# Mutating a minibinder against a Bifidobacterium HAD family hydrolase

The target is a HAD family hydrolase from Bifidobacterium.

Target sequence: MVDDSSAPIVLLDFDGVLNAFPDAIGVRYEDVGVAPVVECRGRMTDDFGPERAFRLDGVETVRLGRRGGTWHLHWSRELAANLYGLAESGVIDLRWLSTWQPYVHILDGLLGWDPDVVHNTHWYDPLTGRGRMGGKLHAVVDEVTRQLRIADAGGRPRPIVWIDDEEASVANALMLHGHEGAGPMLLVNPLAFRGISRRQWACVRRFVADPPEGPVVIYSDTMHEDGVTADRLHDIDRLPDMTGHRGL

Starting binder sequence: MSIEEILKEVKKAKSAEEAAKIVKENANADDMRKVIKNLMFAIDDVYDKDEELRDLVFEKMIKVTEVLMEKQ

The predicted pose of the binder on its target:
Amino acid sequence: MVDDSSAPIVLLDFDGVLNAFPDAIGVRYEDVGVAPVVECRGRMTDDFGPERAFRLDGVETVRLGRRGGTWHLHWSRELAANLYGLAESGVIDLRWLSTWQPYVHILDGLLGWDPDVVHNTHWYDPLTGRGRMGGKLHAVVDEVTRQLRIADAGGRPRPIVWIDDEEASVANALMLHGHEGAGPMLLVNPLAFRGISRRQWACVRRFVADPPEGPVVIYSDTMHEDGVTADRLHDIDRLPDMTGHRGL
Amino acid sequence: MSIEEILKEVKKAKSAEEAAKIVKENANADDMRKVIKNLMFAIDDVYDKDEELRDLVFEKMIKVTEVLMEKQ
Repeated sequence: MVDDSSAPIVLLDFDGVLNAFPDAIGVRYEDVGVAPVVECRGRMTDDFGPERAFRLDGVETVRLGRRGGTWHLHWSRELAANLYGLAESGVIDLRWLSTWQPYVHILDGLLGWDPDVVHNTHWYDPLTGRGRMGGKLHAVVDEVTRQLRIADAGGRPRPIVWIDDEEASVANALMLHGHEGAGPMLLVNPLAFRGISRRQWACVRRFVADPPEGPVVIYSDTMHEDGVTADRLHDIDRLPDMTGHRGL
Repeated sequence: MSIEEILKEVKKAKSAEEAAKIVKENANADDMRKVIKNLMFAIDDVYDKDEELRDLVFEKMIKVTEVLMEKQ
């Protein structure tokens, strides 16, 4: 049975989180996590260098049946191994929360992830599309609600991490902030062109190793990679327009 | 208006906009957080039984949260 039921729950997207899209802004795949400086939108930047980004050395092309198309995937083998290591050791309860829901067996195969270790969140009906309109927030709210019921029953609510390059937004961080009885949360919004950064990964590791007490929400994005509490977001929350990629 | 009366009126609301108006006019921030928690539990209680009701309750929760964020 589950002997690590106190472990933080990590809700993980795939596209823009592990699977990166540097080509959407003219950055070469082979430069991410390798070249110290690249040109991006007319400016030289170290945002994709080896101190900021993981190397995208996992490369595969997959077909999602006749209707799902062909997808060219680039991810970090190091980051995938780090995530899986935490899940396999029971430090985190790692769960997919992705539109790839009906195809996670393909992802598990590519990453070398055991589906008995990393579970899939069922958040929409793939036959009808029910639950998909309006995004993933309802699935996160469902998990927060389960933790609130545990707290109401005298138990300890588990920390939750939500990693999503689009839906772990400032608005959703503020919406989730401060509900009495909830456990702490970390929302991570990676830059889709490189995925989770090395600083964001360090933020995740710190959070899961020593979660804060109470219903605090911590938010990590490109402008605040180390994380800030959500109650500070309305003072500093100008997100850059990073809409240059397609296919998500 | 008491928190009990606010919860009753929010439950009766026929739209998320009506629920938002009720809390904006009658609730402080602490009351709004209680309303949001109540709506989260109501979503969970309804879940598979009535899809239209669940969607309405979810939209109420979102709109009340938006009102709360405006008061910050």

All structures and binding changes described here come from computational prediction, not from measurement.

## Step 1: M40F

The M40F variant is predicted to be a much weaker binder than the starting design, our first incumbent. M40, in binder helix 3, lies against target V144, L148 and H179. With phenylalanine there, no reliable binding arrangement emerges. A rigid ring may not fit where flexible methionine does, and M40 stays.

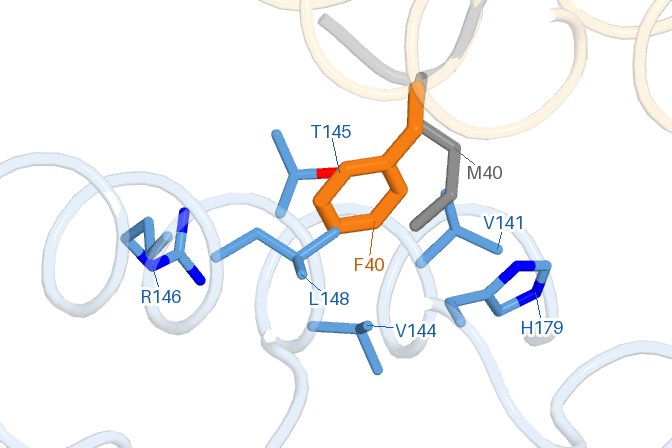
M40F laid onto the earlier design's pose near target V144, L148 and H179, with the old side chain gray, the new one orange and target residues blue. In every panel, a dashed line is a polar contact in that particular model; the text goes by what most predictions agree on, which may be fewer bonds.

## Step 2: F41D+M69E

The F41D+M69E variant is expected to lose much of its affinity. In the incumbent, F41 of helix 3 covers target T145, L148, R149 and D152, while M69 of helix 4 meets target L174. The variant cannot be placed on the target with confidence. Both mutations put a carboxylate against nonpolar atoms, which is usually costly, but their effects cannot be separated. Neither is kept.

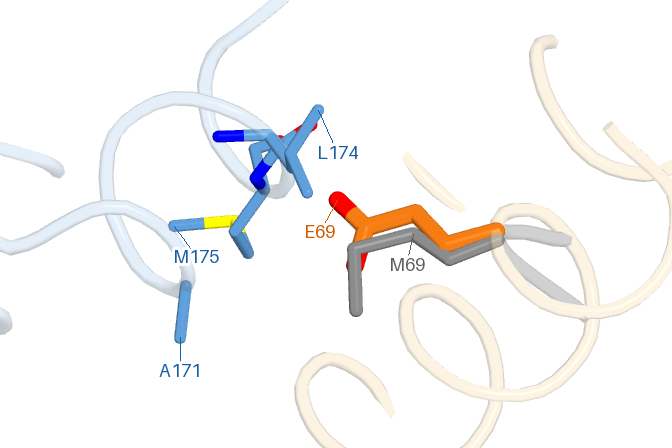
M69E laid onto the earlier design's pose, beside target A171, L174 and M175.

## Step 3: K37R

Predicted binding strength for K37R is higher than for the incumbent. In binder helix 3, K37 rests against target L148 and forms a salt bridge with D152. Arginine preserves both interactions and adds a hydrogen bond to the backbone of target E180. Its broad guanidinium group can serve several partners at once, which plausibly explains the gain.

Other contacts adjust too. Binder R33 gains a backbone hydrogen bond with target H179, while binder M40 leaves target V144 and L148. K37R is carried forward.

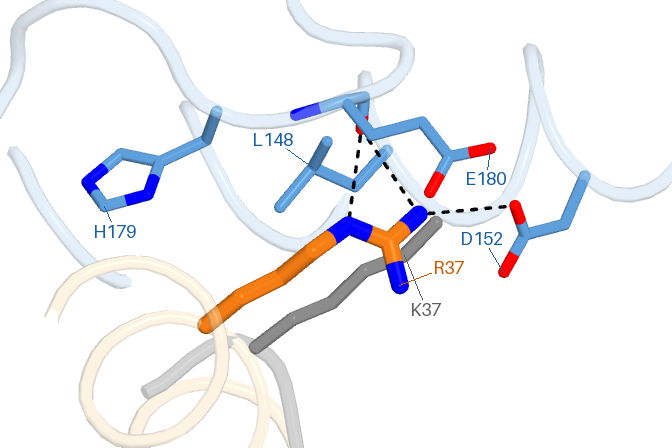
K37R with target L148, D152, H179 and E180.

## Step 4: R33S

Following R33S, the binder is predicted to bind more weakly. R33, in helix 3, hydrogen-bonds to the backbone of target H177 and has a backbone hydrogen bond with H179. Serine finds its own bonds in this loop, to H179 and the backbone of G178 and E180, but binder I36 loses contact with target M175. The new bonds apparently do not make up for arginine's reach, so R33 stays.

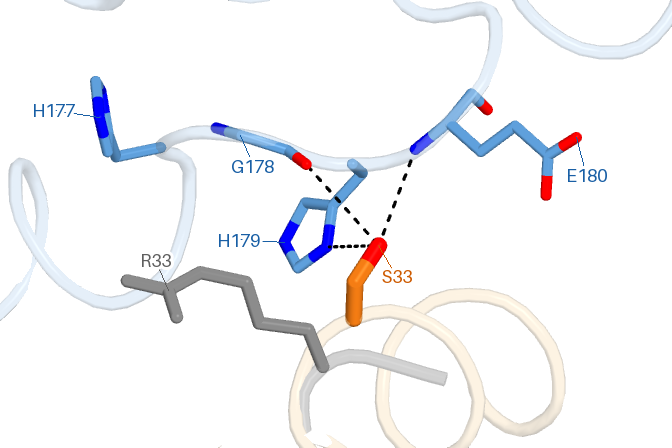
R33S beside the target loop from H177 to E180.

## Step 5: M40Q+Y47F

For M40Q+Y47F, the computed verdict is much worse. Binder M40 now lies against target V141 and H179, whereas Y47, in a binder loop, has no persistent target contact. The variant yields no dependable pose. Placing a polar amide in methionine's largely nonpolar site is a plausible cause, although a contribution from Y47F cannot be excluded. Both mutations are dropped.

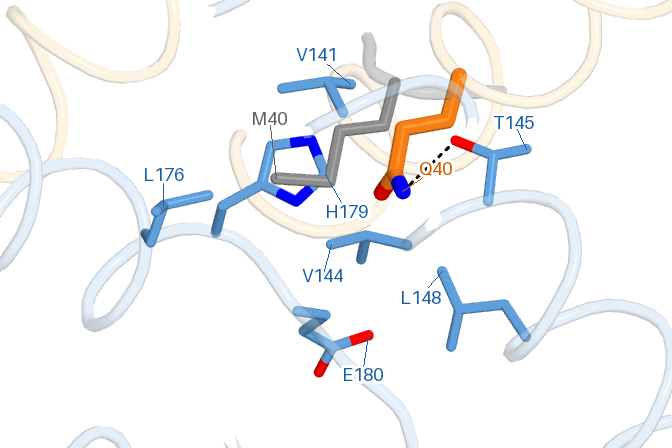
M40Q among target V141, V144, T145, L148 and H179.

## Step 6: Y47K

As a result of Y47K, predicted affinity increases. The binder's loop tyrosine has no lasting partner on the target. Lysine comes close to target R146, a like charge, and binder I36 loses its contact with target M175. These changes do not explain the gain. Y47K joins K37R in the incumbent.

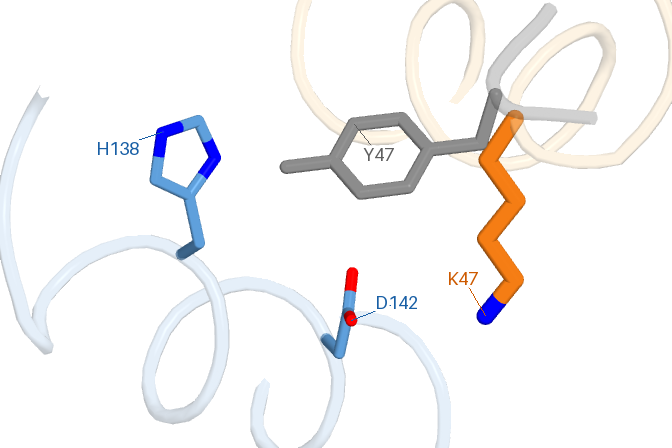
Y47K with target H138 and D142.

## Step 7: R33E

The R33E variant is modelled as a far weaker binder than the incumbent. Binder R33 here hydrogen-bonds to the backbone of target L174 and H177, and retains its backbone bond with H179. Glutamate only grazes H179, and binder R37 loses its contact with that histidine.

A carboxylate cannot donate hydrogen bonds to backbone carbonyls. Together with R33S, this suggests that the position favors a long donor. R33 is retained.

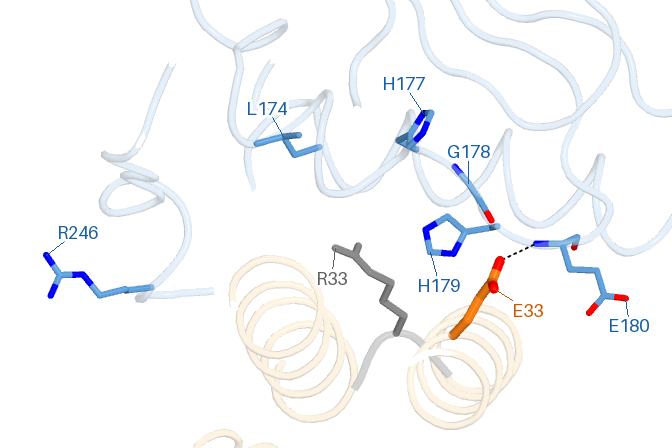
R33E near target L174, H177, G178, H179 and E180.

## Step 8: R37V

The R37V variant is predicted to lose a great deal of affinity. Binder R37 forms a salt bridge with target D152, leans against H179 and E180, and hydrogen-bonds to the E180 backbone. Short, nonpolar valine keeps only the H179 contact, and binder R33 also loses its backbone bond with H179. The loss of polar links to this loop probably matters, and R37 stays.

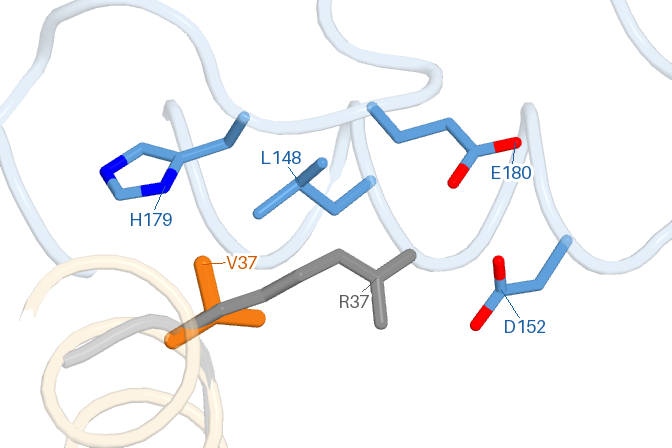
R37V with target L148, D152, H179 and E180.

## Step 9: F41R+M69V

Computed binding strength for F41R+M69V is far lower than for the incumbent. Arginine at binder position 41 gains a salt bridge with target D152 but gives up phenylalanine's packing against T145, L148 and R149. Valine at binder position 69 still meets target A171 and L174, as methionine does. The lost aromatic packing is the more visible change, though the pair does not isolate it. Neither mutation is kept.

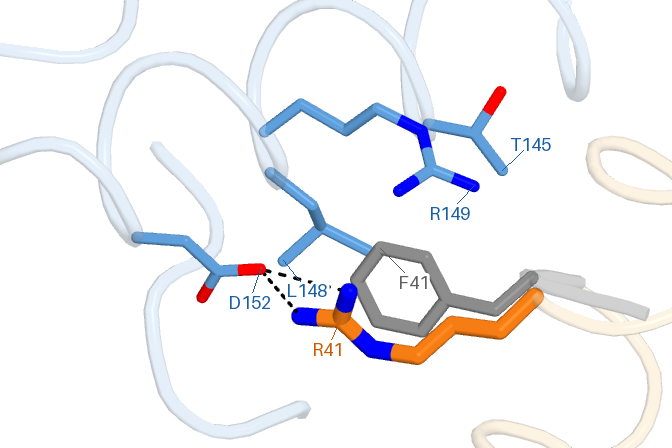
F41R with target T145, L148, R149 and D152.

## Step 10: E51M+Q72R

Following E51M+Q72R, the binder is expected to bind about as strongly as before. E51, in helix 4, forms a salt bridge with target R130, which methionine merely brushes. At the binder's C-terminus, R72 keeps glutamine's contact with target L174 and adds a hydrogen bond to the I236 backbone. Binder I62 also gains contact with target M175. The changes may cancel, or each may matter little. The incumbent is unchanged.

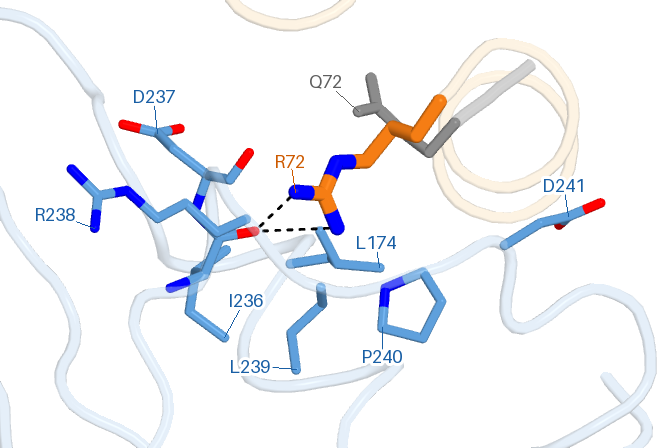
Q72R near target L174 and the stretch from I236 to D241.

## Step 11: T65I

For T65I, the prediction is much worse. T65, in binder helix 4, sits against target M175, and isoleucine does too. However, binder M61 loses its contact with M175, and binder R37 loses its packing against target H179. The larger side chain may crowd the site and disturb its neighbors, even though a nonpolar residue looks a natural partner for methionine. T65 stays.

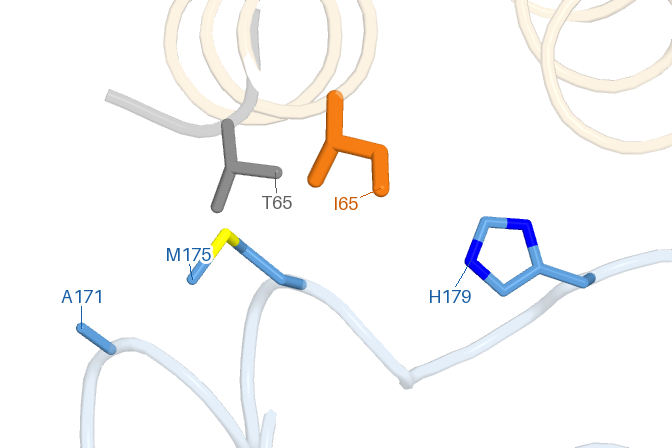
T65I with target A171, M175 and H179.

## Step 12: R37Q

With R37Q, predicted affinity roughly holds. Glutamine gives up the binder's salt bridge with target D152 but retains the H179 contact and the hydrogen bond to the E180 backbone.

Arginine and glutamine both make that bond, whereas lysine and valine do not. This suggests that reaching the target backbone matters more here than carrying a positive charge. With no clear gain, the incumbent keeps R37.

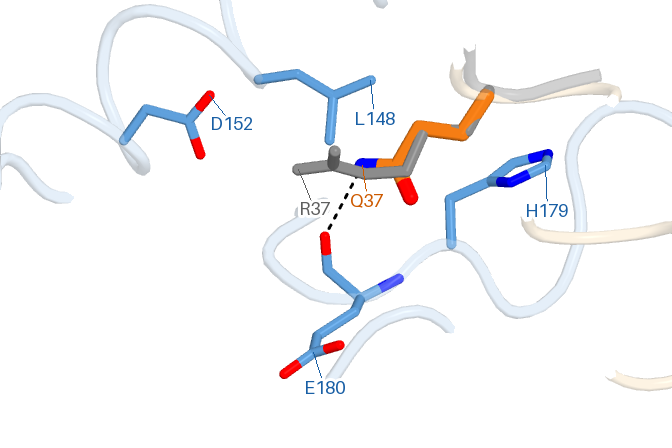
R37Q with target L148, D152, H179 and E180.

## Step 13: R37F

The R37F variant is predicted to be a much weaker binder than the incumbent. Phenylalanine lies against target L148 and H179 but forms neither the D152 salt bridge nor the E180 hydrogen bond. Binder R33 loses its backbone bond with H179, and target V141 trades contacts with binder M40 and M61 for one with F58. Nonpolar bulk seems no substitute for a well-placed donor, so R37 remains.

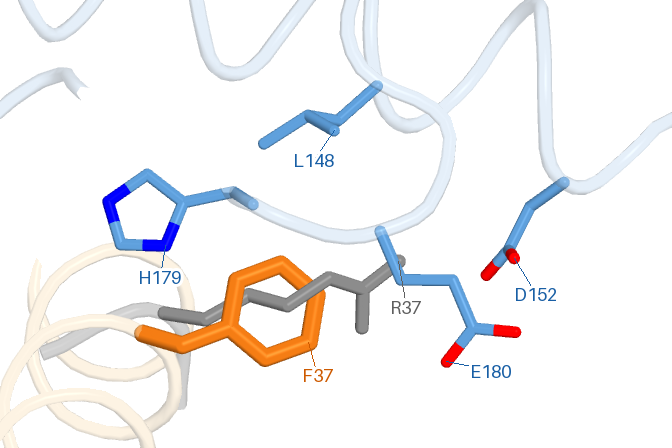
R37F with target L148, D152, H179 and E180.

## Step 14: F41I+D45N

The F41I+D45N variant is expected to lose substantial affinity. Of the target residues under binder F41, isoleucine reaches L148 but misses T145 and R149. One turn along helix 3, asparagine reduces D45's salt bridge with target R149 to a hydrogen bond. Both mutations plausibly loosen the hold on R149, and a new salt bridge between binder R54 and target D142 does not appear to compensate. Both are discarded.

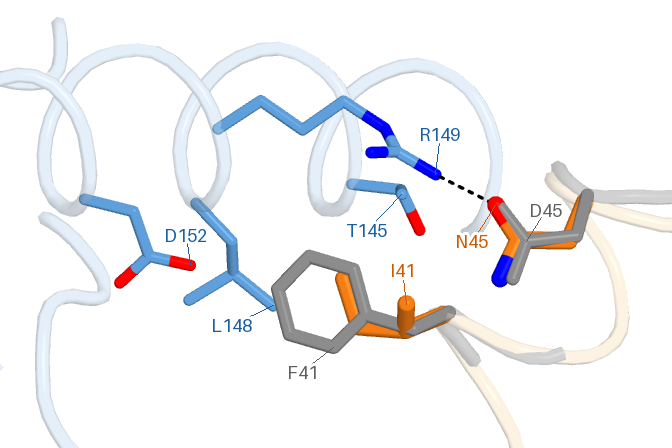
F41I+D45N with target T145, L148, R149 and D152.

## Step 15: R54Y+K60I

Modelled binding strength for R54Y+K60I is higher than for the incumbent. Both positions lie in binder helix 4. Tyrosine, like R54, rests against target H138 and hydrogen-bonds to it, while neither residue at position 60 makes a persistent target contact.

Elsewhere, binder R37 gains contact with target L148, and binder F58 gains target V141 as M40 leaves it. Binder K47 is no longer close to target R146, although binder D44 approaches the like-charged target D142. An aromatic ring may suit the histidine, but neither mutation can be credited alone. Both are carried forward.

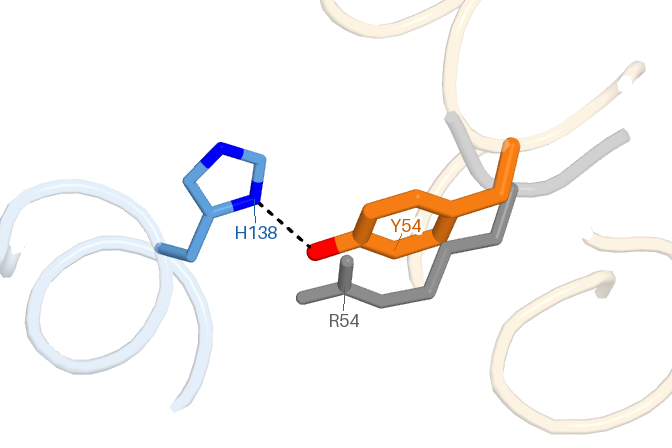
R54Y beside target H138.

## Step 16: I62F

Following I62F, the binder is predicted to bind more weakly. I62, in helix 4, makes only slight contact with target M175, and phenylalanine settles against it more fully. The contacts do not account for the decline, and they show that added packing need not improve a prediction. I62 stays.

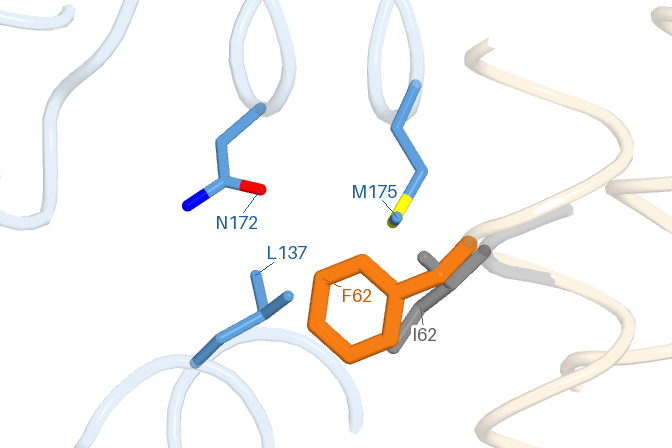
I62F near target L137, N172 and M175.

## Step 17: F58Y

For F58Y, the computed outcome is much worse. F58, in binder helix 4, nestles against target L137, H138 and V141. Tyrosine loses L137, and the binder shifts on the target. Binder M40 gains target V144 and T145, but binder R33 and R37 lose their interactions with target H179. The added hydroxyl probably fits poorly in this largely nonpolar site, with effects that spread to helix 3. F58 is retained.

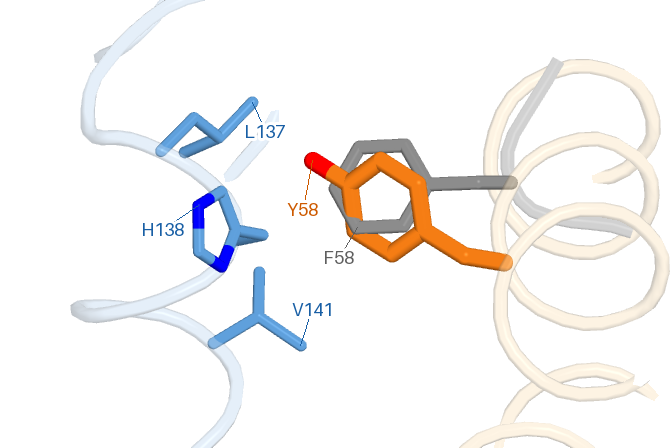
F58Y with target L137, H138 and V141.

## Step 18: I36M

As a result of I36M, predicted affinity falls sharply. Both side chains contact target H179 from binder helix 3. Binder R33 gains hydrogen bonds to the backbone of target L174 and H177, while binder R37 loses its packing against H179. Branched isoleucine may support this cluster better than flexible methionine, although the contacts hardly explain so large a drop. I36 stays.

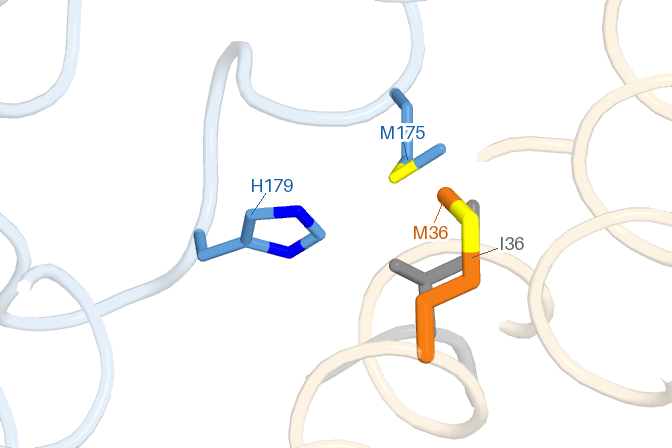
I36M with target M175 and H179.

## The final design

The best design carries K37R+Y47K+R54Y+K60I. It is predicted to bind far better than the starting design, with a confidently modelled interface in which binder K47 forms a salt bridge with target D142.

Final binder sequence: MSIEEILKEVKKAKSAEEAAKIVKENANADDMRKVIRNLMFAIDDVKDKDEELYDLVFEIMIKVTEVLMEKQ

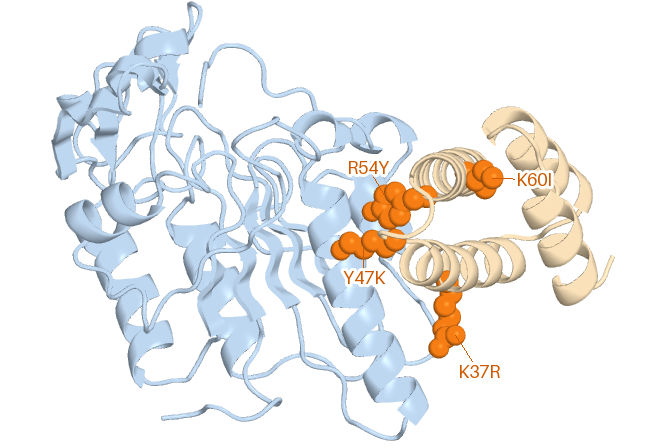
The final complex, with the target pale blue, the binder pale orange and the side chains that differ from the start as orange spheres.

## What this target wants from a binder

At the target's H177 to E180 loop, the predictions favor long hydrogen-bond donors: arginine at binder position 33, and arginine or glutamine at 37, with I36 beside target H179.

Along the target helix from L137 to D152, they favor binder F58 against L137, H138 and V141, and methionine at binder position 40. Binder F41 covers target T145, L148 and R149, while binder D44 and D45 pair with R149, although F41 and D45 are mutated only in pairs and D44 is untested. Binder K47 is favored, as is Y54 together with I60.

Binder M61, T65, L68 and M69 cover the target patch formed by A171, L174 and M175, where the predictions disfavor added bulk at binder positions 62 and 65. They also argue against an acidic or short residue at 33, a nonpolar one at 37, methionine at 36, phenylalanine at 40 and a hydroxyl on the ring at 58.